Interviewer: The target is a DinB family protein: MSRCAHICLMADYNQWMNAKVYAAAASLPPEELQREQGAFFGSLLGTLNHVMVGDTLWLQRYAKHPAGFPLLDPIRAITPPASLTHPLFAAEDFAAMHAHRQWLDQLIIDWAAAITEADLDHLLDYRNSKGPNRRAFFSLLMHFFNHQTHHRGQASTLLSQAGVDLGDTDLLFRIPNHIEH

The starting minibinder is: MKLSELVSESIRKAAEKRAPSYRYGYKFAGFDLSNPDDLKKLKKSFYAFLKKYFRKEGLTKEQAEALVDEVFR

Predicted structure:
Amino acid sequence: MSRCAHICLMADYNQWMNAKVYAAAASLPPEELQREQGAFFGSLLGTLNHVMVGDTLWLQRYAKHPAGFPLLDPIRAITPPASLTHPLFAAEDFAAMHAHRQWLDQLIIDWAAAITEADLDHLLDYRNSKGPNRRAFFSLLMHFFNHQTHHRGQASTLLSQAGVDLGDTDLLFRIPNHIEH
Amino acid sequence: MKLSELVSESIRKAAEKRAPSYRYGYKFAGFDLSNPDDLKKLKKSFYAFLKKYFRKEGLTKEQAEALVDEVFR
């Protein structure tokens, strides 16, 4: 499997899982979304906002890649989130948050399909709270999708505790099976 | 016949599919798309998308400009 095919698989898995998590979260009343459950980001809503903020910040960093990535121009136009802990969406705005997640996941899929093997060799410059960084673009994409999966694991636990069953969550279900029946 | 109508069906469908996504993203970013200057920024970006992804498929500058003007009319 090529590095490009790997990234496309992870973008597909990301959309598939977010669709499940957000549909499940949409079944809960707003007070349940924001209820303090002791999670790393407090609540289900806090966890989902952190993933959204993280995705936005990383995509804005990726938008500075020399390839230019015109598909990321709408992301480049967004005012950068003020912090990793400030929510982009309140509980009463969850329908808007859900629609934004769907938009973002489709953008990520379309963008992932446009990334070339040569693009992945680039060392990407970016800044965080500790100053300048320079890391391989491919490795940063691995971080990007792993960060989402990690925090979706936290979200799925909170959903299970709220009585919502997500069903199948394994990456395995998105990997092509070459046995045709 | 409009110049945008001379564009292949696959390129036209890709533009029509992506145009709502660009509108959503720019509105979320705070642009007022009824303002001609803000709309011009979106159109310039969308033109760059079309040229990057459809250059090898024979999309001319004039065809791309016409298609951008049509999908964001």

Every structure and outcome discussed here is computed, not measured.

The first design makes Tyr22Pro+Tyr24Phe in the binder's first helix. Tyr22 hydrogen-bonds to the backbone of target Pro70 and rests on Pro74; Tyr24 hydrogen-bonds to target His100 and lies against it and Trp103. What happens?

Designer: It ranks far lower than the start, with no reliable placement on the target. Proline probably disrupts the helix, and phenylalanine lacks tyrosine's hydrogen-bonding hydroxyl.

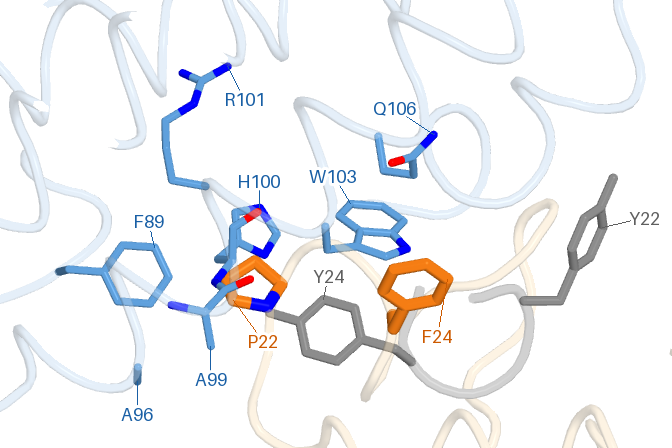
Tyr22Pro+Tyr24Phe, with old side chains gray, new ones orange, and target residues including His100 and Trp103 blue. The close-ups each come from a single predicted structure, whose polar contacts are dashed; the text follows the consensus of the predictions, so the two can differ.

Interviewer: What about Arg18Leu+Gly25Ile, in the same helix? Arg18 forms a salt bridge with target Asp110, and Gly25 grazes target Pro74 and Trp103.

Designer: This underperforms heavily in silico. The binder shifts, putting Leu18 on target Leu71 and Pro74, and Ile25 on target Ala77, Ile78 and Trp103. Losing arginine's charge or wedging isoleucine into a tight space could be responsible.

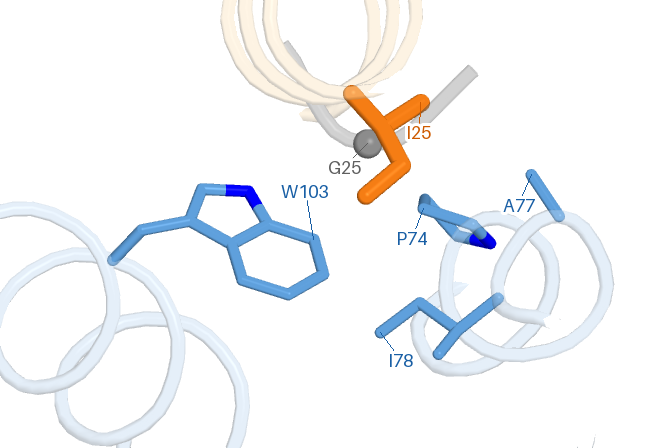
Gly25Ile beside target Pro74, Ala77, Ile78 and Trp103.

Interviewer: And Tyr24Trp+Gly25Thr, changing that glycine and the tyrosine on target His100?

Designer: It comes out far behind in the prediction, and its position is uncertain. Both residues grow, which may crowd the helix against the target.

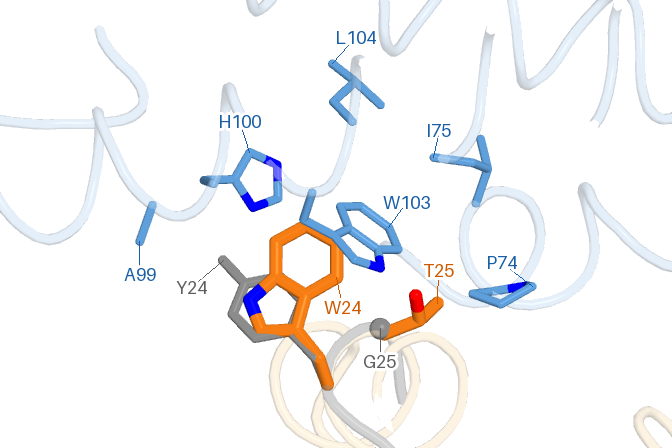
Tyr24Trp+Gly25Thr with target Pro74, His100 and Trp103.

Interviewer: In the binder's second helix, Lys52 touches target Pro70 and hydrogen-bonds to the Ala67 backbone, while Tyr53 contacts target Leu71 and Ala114. How does Lys52Gln+Tyr53Phe fare?

Designer: It ranks higher and becomes the incumbent. Neither new residue holds a steady contact, so local interactions don't explain the gain. It may come from the binder repositioning, which brings its Tyr22 onto target Leu71 and into a hydrogen bond with target Asp110.

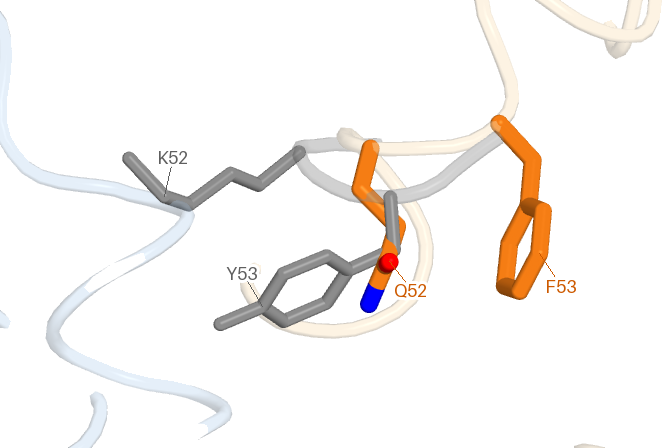
Lys52Gln+Tyr53Phe on the binder.

Interviewer: From there, consider Ala29Val+Ala48Val. Ala29, in the first helix, sits on target Pro74; Ala48, in the second, meets target Pro70 and Leu71.

Designer: The pair is predicted to destabilize the complex greatly. Val48 keeps its partners and Val29 adds target Ala77 and Ile78, so the contacts offer no clear explanation. Valine's poor fit to helical geometry may contribute.

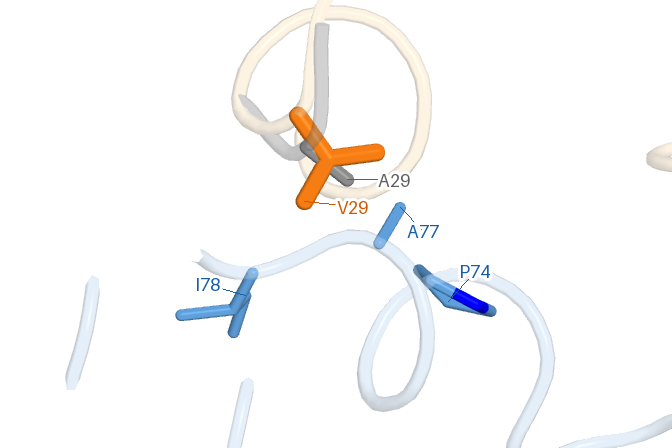
Ala29Val near target Pro74, Ala77 and Ile78.

Interviewer: Tyr24Gln+Ala29Leu changes that first-helix alanine and the ring against target His100 and Trp103. What follows?

Designer: It ranks far below the incumbent, without a dependable binding position. Glutamine gives up the aromatic surface, and leucine may be too bulky.

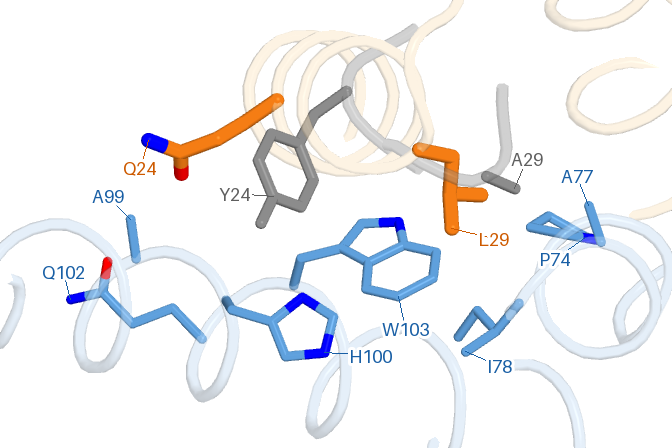
Tyr24Gln+Ala29Leu with target Pro74, Ile78, His100 and Trp103.

Interviewer: How about Tyr22Phe+Gly25Ala? Tyr22 now engages target Leu71 and Asp110, while Gly25 still only brushes target Pro74 and Trp103.

Designer: This outperforms the incumbent in silico, and both mutations carry forward. The binder shifts again: Phe22 lies on target Asp73 and Pro74, and Ala25 nestles against target Pro74 and Trp103. Binder Ser21 regains a hydrogen bond to that tryptophan. Alanine plausibly fills a small gap and steadies the helix, though the two mutations cannot be separated.

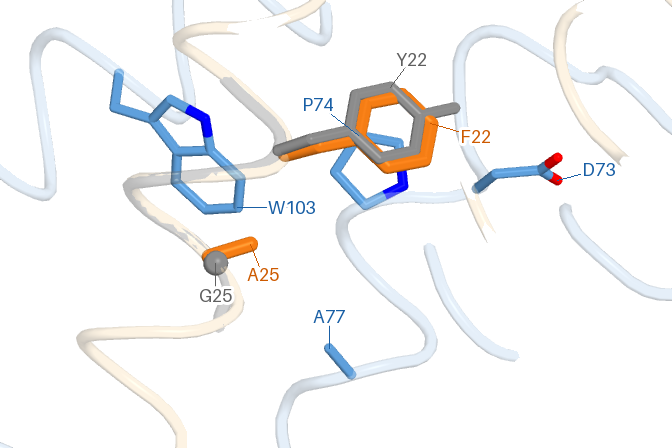
Tyr22Phe+Gly25Ala beside target Asp73, Pro74, Ala77 and Trp103.

Interviewer: Take Phe49Tyr+Gln52Ala, in the second helix. Phe49 covers target Pro70 and Leu71, and Gln52 now touches that proline.

Designer: They are expected to hurt badly, and no trustworthy arrangement emerges. Burying a hydroxyl against this nonpolar patch may be costly, as may shortening residue 52.

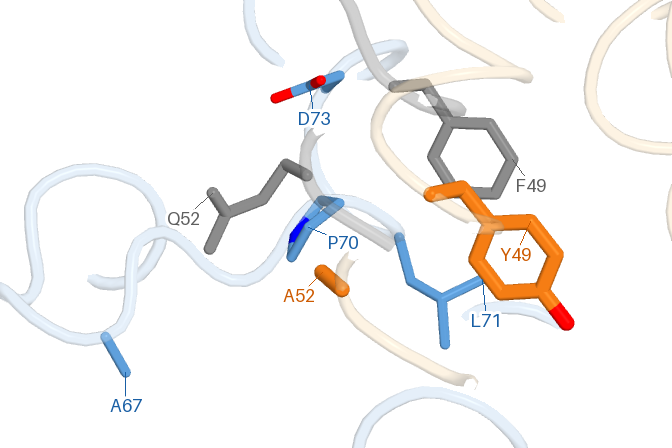
Phe49Tyr+Gln52Ala with target Pro70, Leu71 and Asp73.

Interviewer: What of Tyr24His+Ala25Gly? Both old residues touch target Trp103, with the tyrosine also on target His100 and the alanine on target Pro74.

Designer: The design falls far behind in the prediction. His24 keeps the tyrosine's partners, including the hydrogen bond, whereas Gly25 only skims the surface. That suggests alanine's methyl group matters, although histidine's smaller, more polar ring could share the blame.

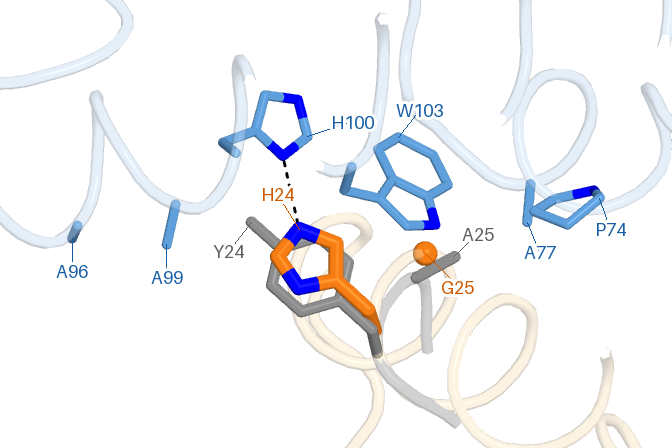
Tyr24His+Ala25Gly near target Pro74, His100 and Trp103.

Interviewer: Phe49Leu+Phe53Leu replaces two rings that now both lie on target Pro70 and Leu71. How does it compare?

Designer: It ranks much lower. The binder moves, Leu49 contacts target Leu71 and Asp110, and Leu53 has no lasting partner. Hydrophobicity alone seems insufficient; the rings' breadth and reach probably count.

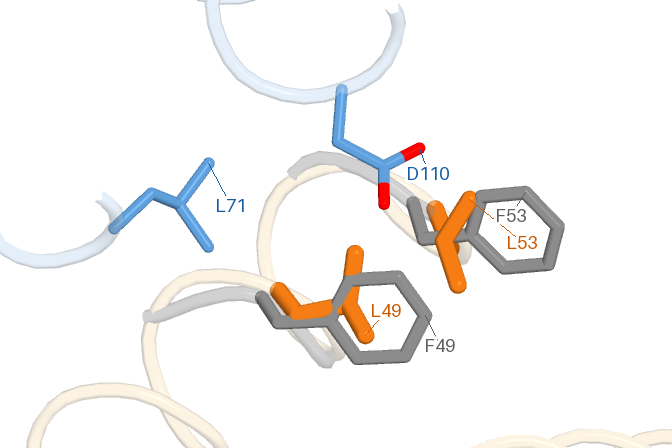
Phe49Leu+Phe53Leu with target Leu71 and Asp110.

Interviewer: And Tyr24Leu+Phe53Val, changing one ring on target His100 and Trp103 and another on target Pro70 and Leu71?

Designer: In silico it underperforms severely, leaving the placement unresolved. Smaller aliphatic side chains likely cover both patches less well.

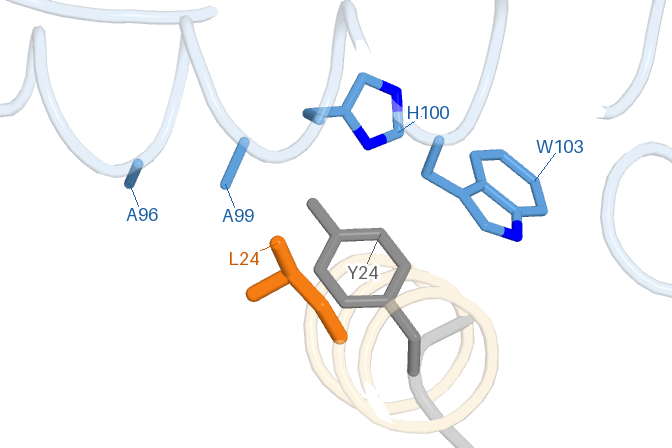
Tyr24Leu beside target Ala96, Ala99, His100 and Trp103.

Interviewer: Ser21Tyr+Phe49Met alters the first-helix serine hydrogen-bonded to target Trp103, plus a ring on target Pro70 and Leu71. What is the result?

Designer: A large destabilization of the complex is predicted, with no convincing fit. Tyrosine may overfill the serine's space, and flexible methionine may substitute poorly for a flat ring.

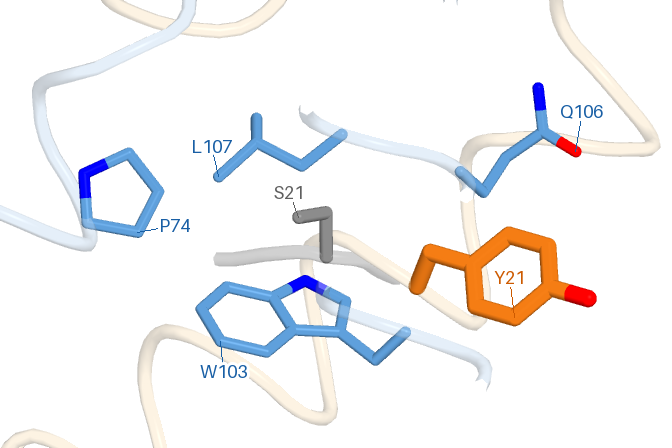
Ser21Tyr among target Pro74, Trp103, Gln106 and Leu107.

Interviewer: What about Gln52Trp+Phe53Asp? Both old residues touch target Pro70, and the phenylalanine also reaches target Leu71.

Designer: The prediction puts it far behind and gives no clear binding position. Aspartate would bring a charge to a nonpolar patch, a likely penalty, and tryptophan's bulk may add to it.

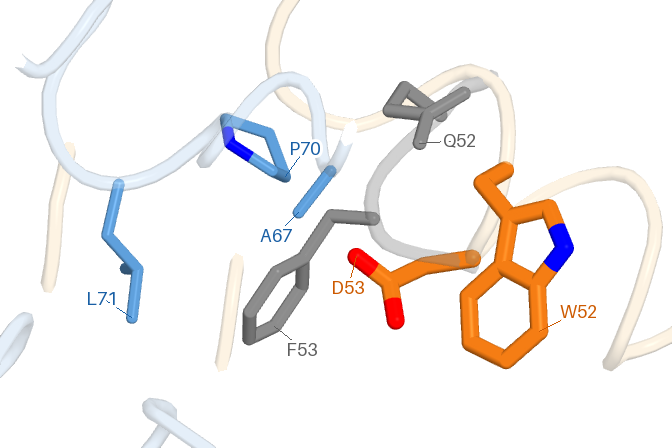
Gln52Trp+Phe53Asp with target Ala67, Pro70 and Leu71.

Interviewer: How does Tyr24Asn+Ala29Val fare? Tyr24 lies on target His100 and Trp103, and Ala29 now meets target Ala77.

Designer: It ranks far lower, without a reliable placement. Asparagine is probably too short to replace the ring, and valine may again suit the helix poorly.

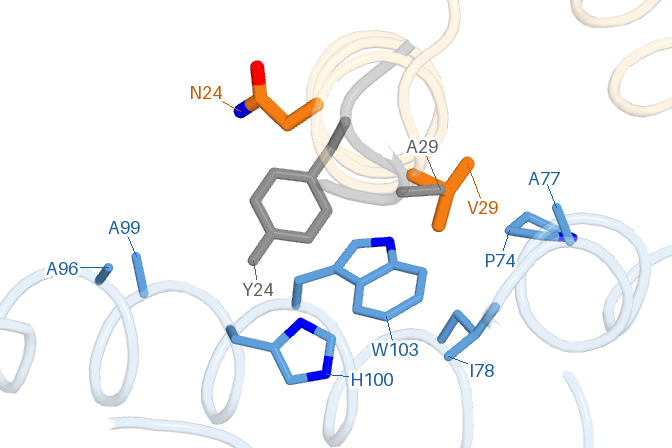
Tyr24Asn+Ala29Val with target Ala77, Ile78, His100 and Trp103.

Interviewer: Consider Tyr26Phe+Phe53Lys. Tyr26, in the first helix, leans on target Ala77, and Phe53 remains on target Pro70 and Leu71.

Designer: This is expected to hurt substantially. Phe26 preserves the alanine contact, but Lys53 hardly reaches the proline and leucine. Losing the ring at 53 looks the likelier cause.

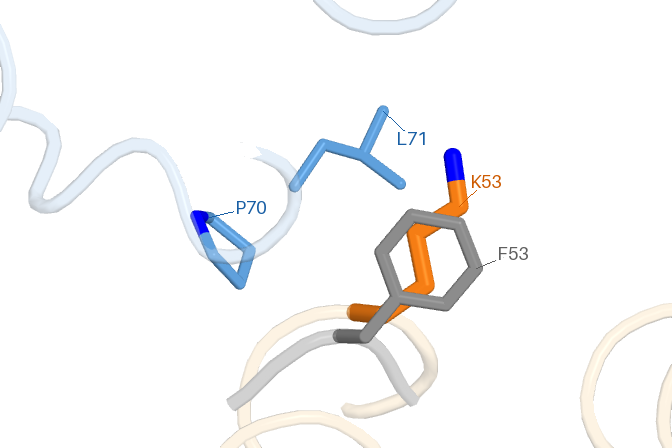
Phe53Lys beside target Pro70 and Leu71.

Interviewer: And Tyr26Phe+Gln52Lys, where Tyr26 touches target Ala77 and Gln52 touches target Pro70?

Designer: It comes out ahead in the prediction and becomes the incumbent. Both contacts persist, and the restored Lys52 adds a salt bridge to target Asp73, despite the nearby positive charge of target Arg76. Binder Phe49 also reaches that aspartate. The bridge may explain the gain, but neither mutation appears alone.

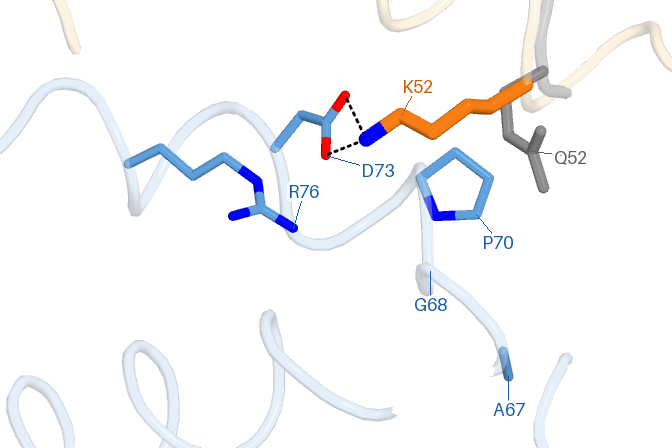
Gln52Lys near target Pro70, Asp73 and Arg76.

Interviewer: Which design is best overall?

Designer: That one, which ranks far higher than the start and has a confidently predicted interface. Its net mutations are Tyr22Phe+Gly25Ala+Tyr26Phe+Tyr53Phe: MKLSELVSESIRKAAEKRAPSFRYAFKFAGFDLSNPDDLKKLKKSFYAFLKKFFRKEGLTKEQAEALVDEVFR

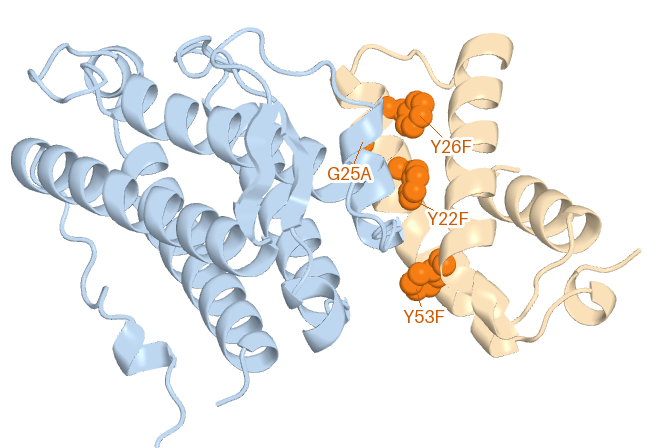
The final complex, with the target pale blue, the binder pale orange and side chains that differ from the start as orange spheres.

Interviewer: What does this target want from a binder?

Designer: The predictions favor aromatic rings around small residues. On the binder's first helix, Tyr24 covers target His100 and Trp103, Phe28 meets target Ile78, Phe89 and His100, and Phe22 and Phe26 line the target from Asp73 to Ala77. Between them, Ser21, Ala25 and Ala29 stay small. On the second helix, Phe49 and Phe53 cover target Pro70 and Leu71. Binder Arg18 and Lys52 supply positive charges for target Asp110 and Asp73.

The predictions disfavor replacing Tyr24, proline at 22, bulky or branched residues at the small positions, a hydroxyl on Phe49, and aliphatic or charged substitutes for the second helix's rings. Because the mutations all come in pairs, each single-position preference remains an inference.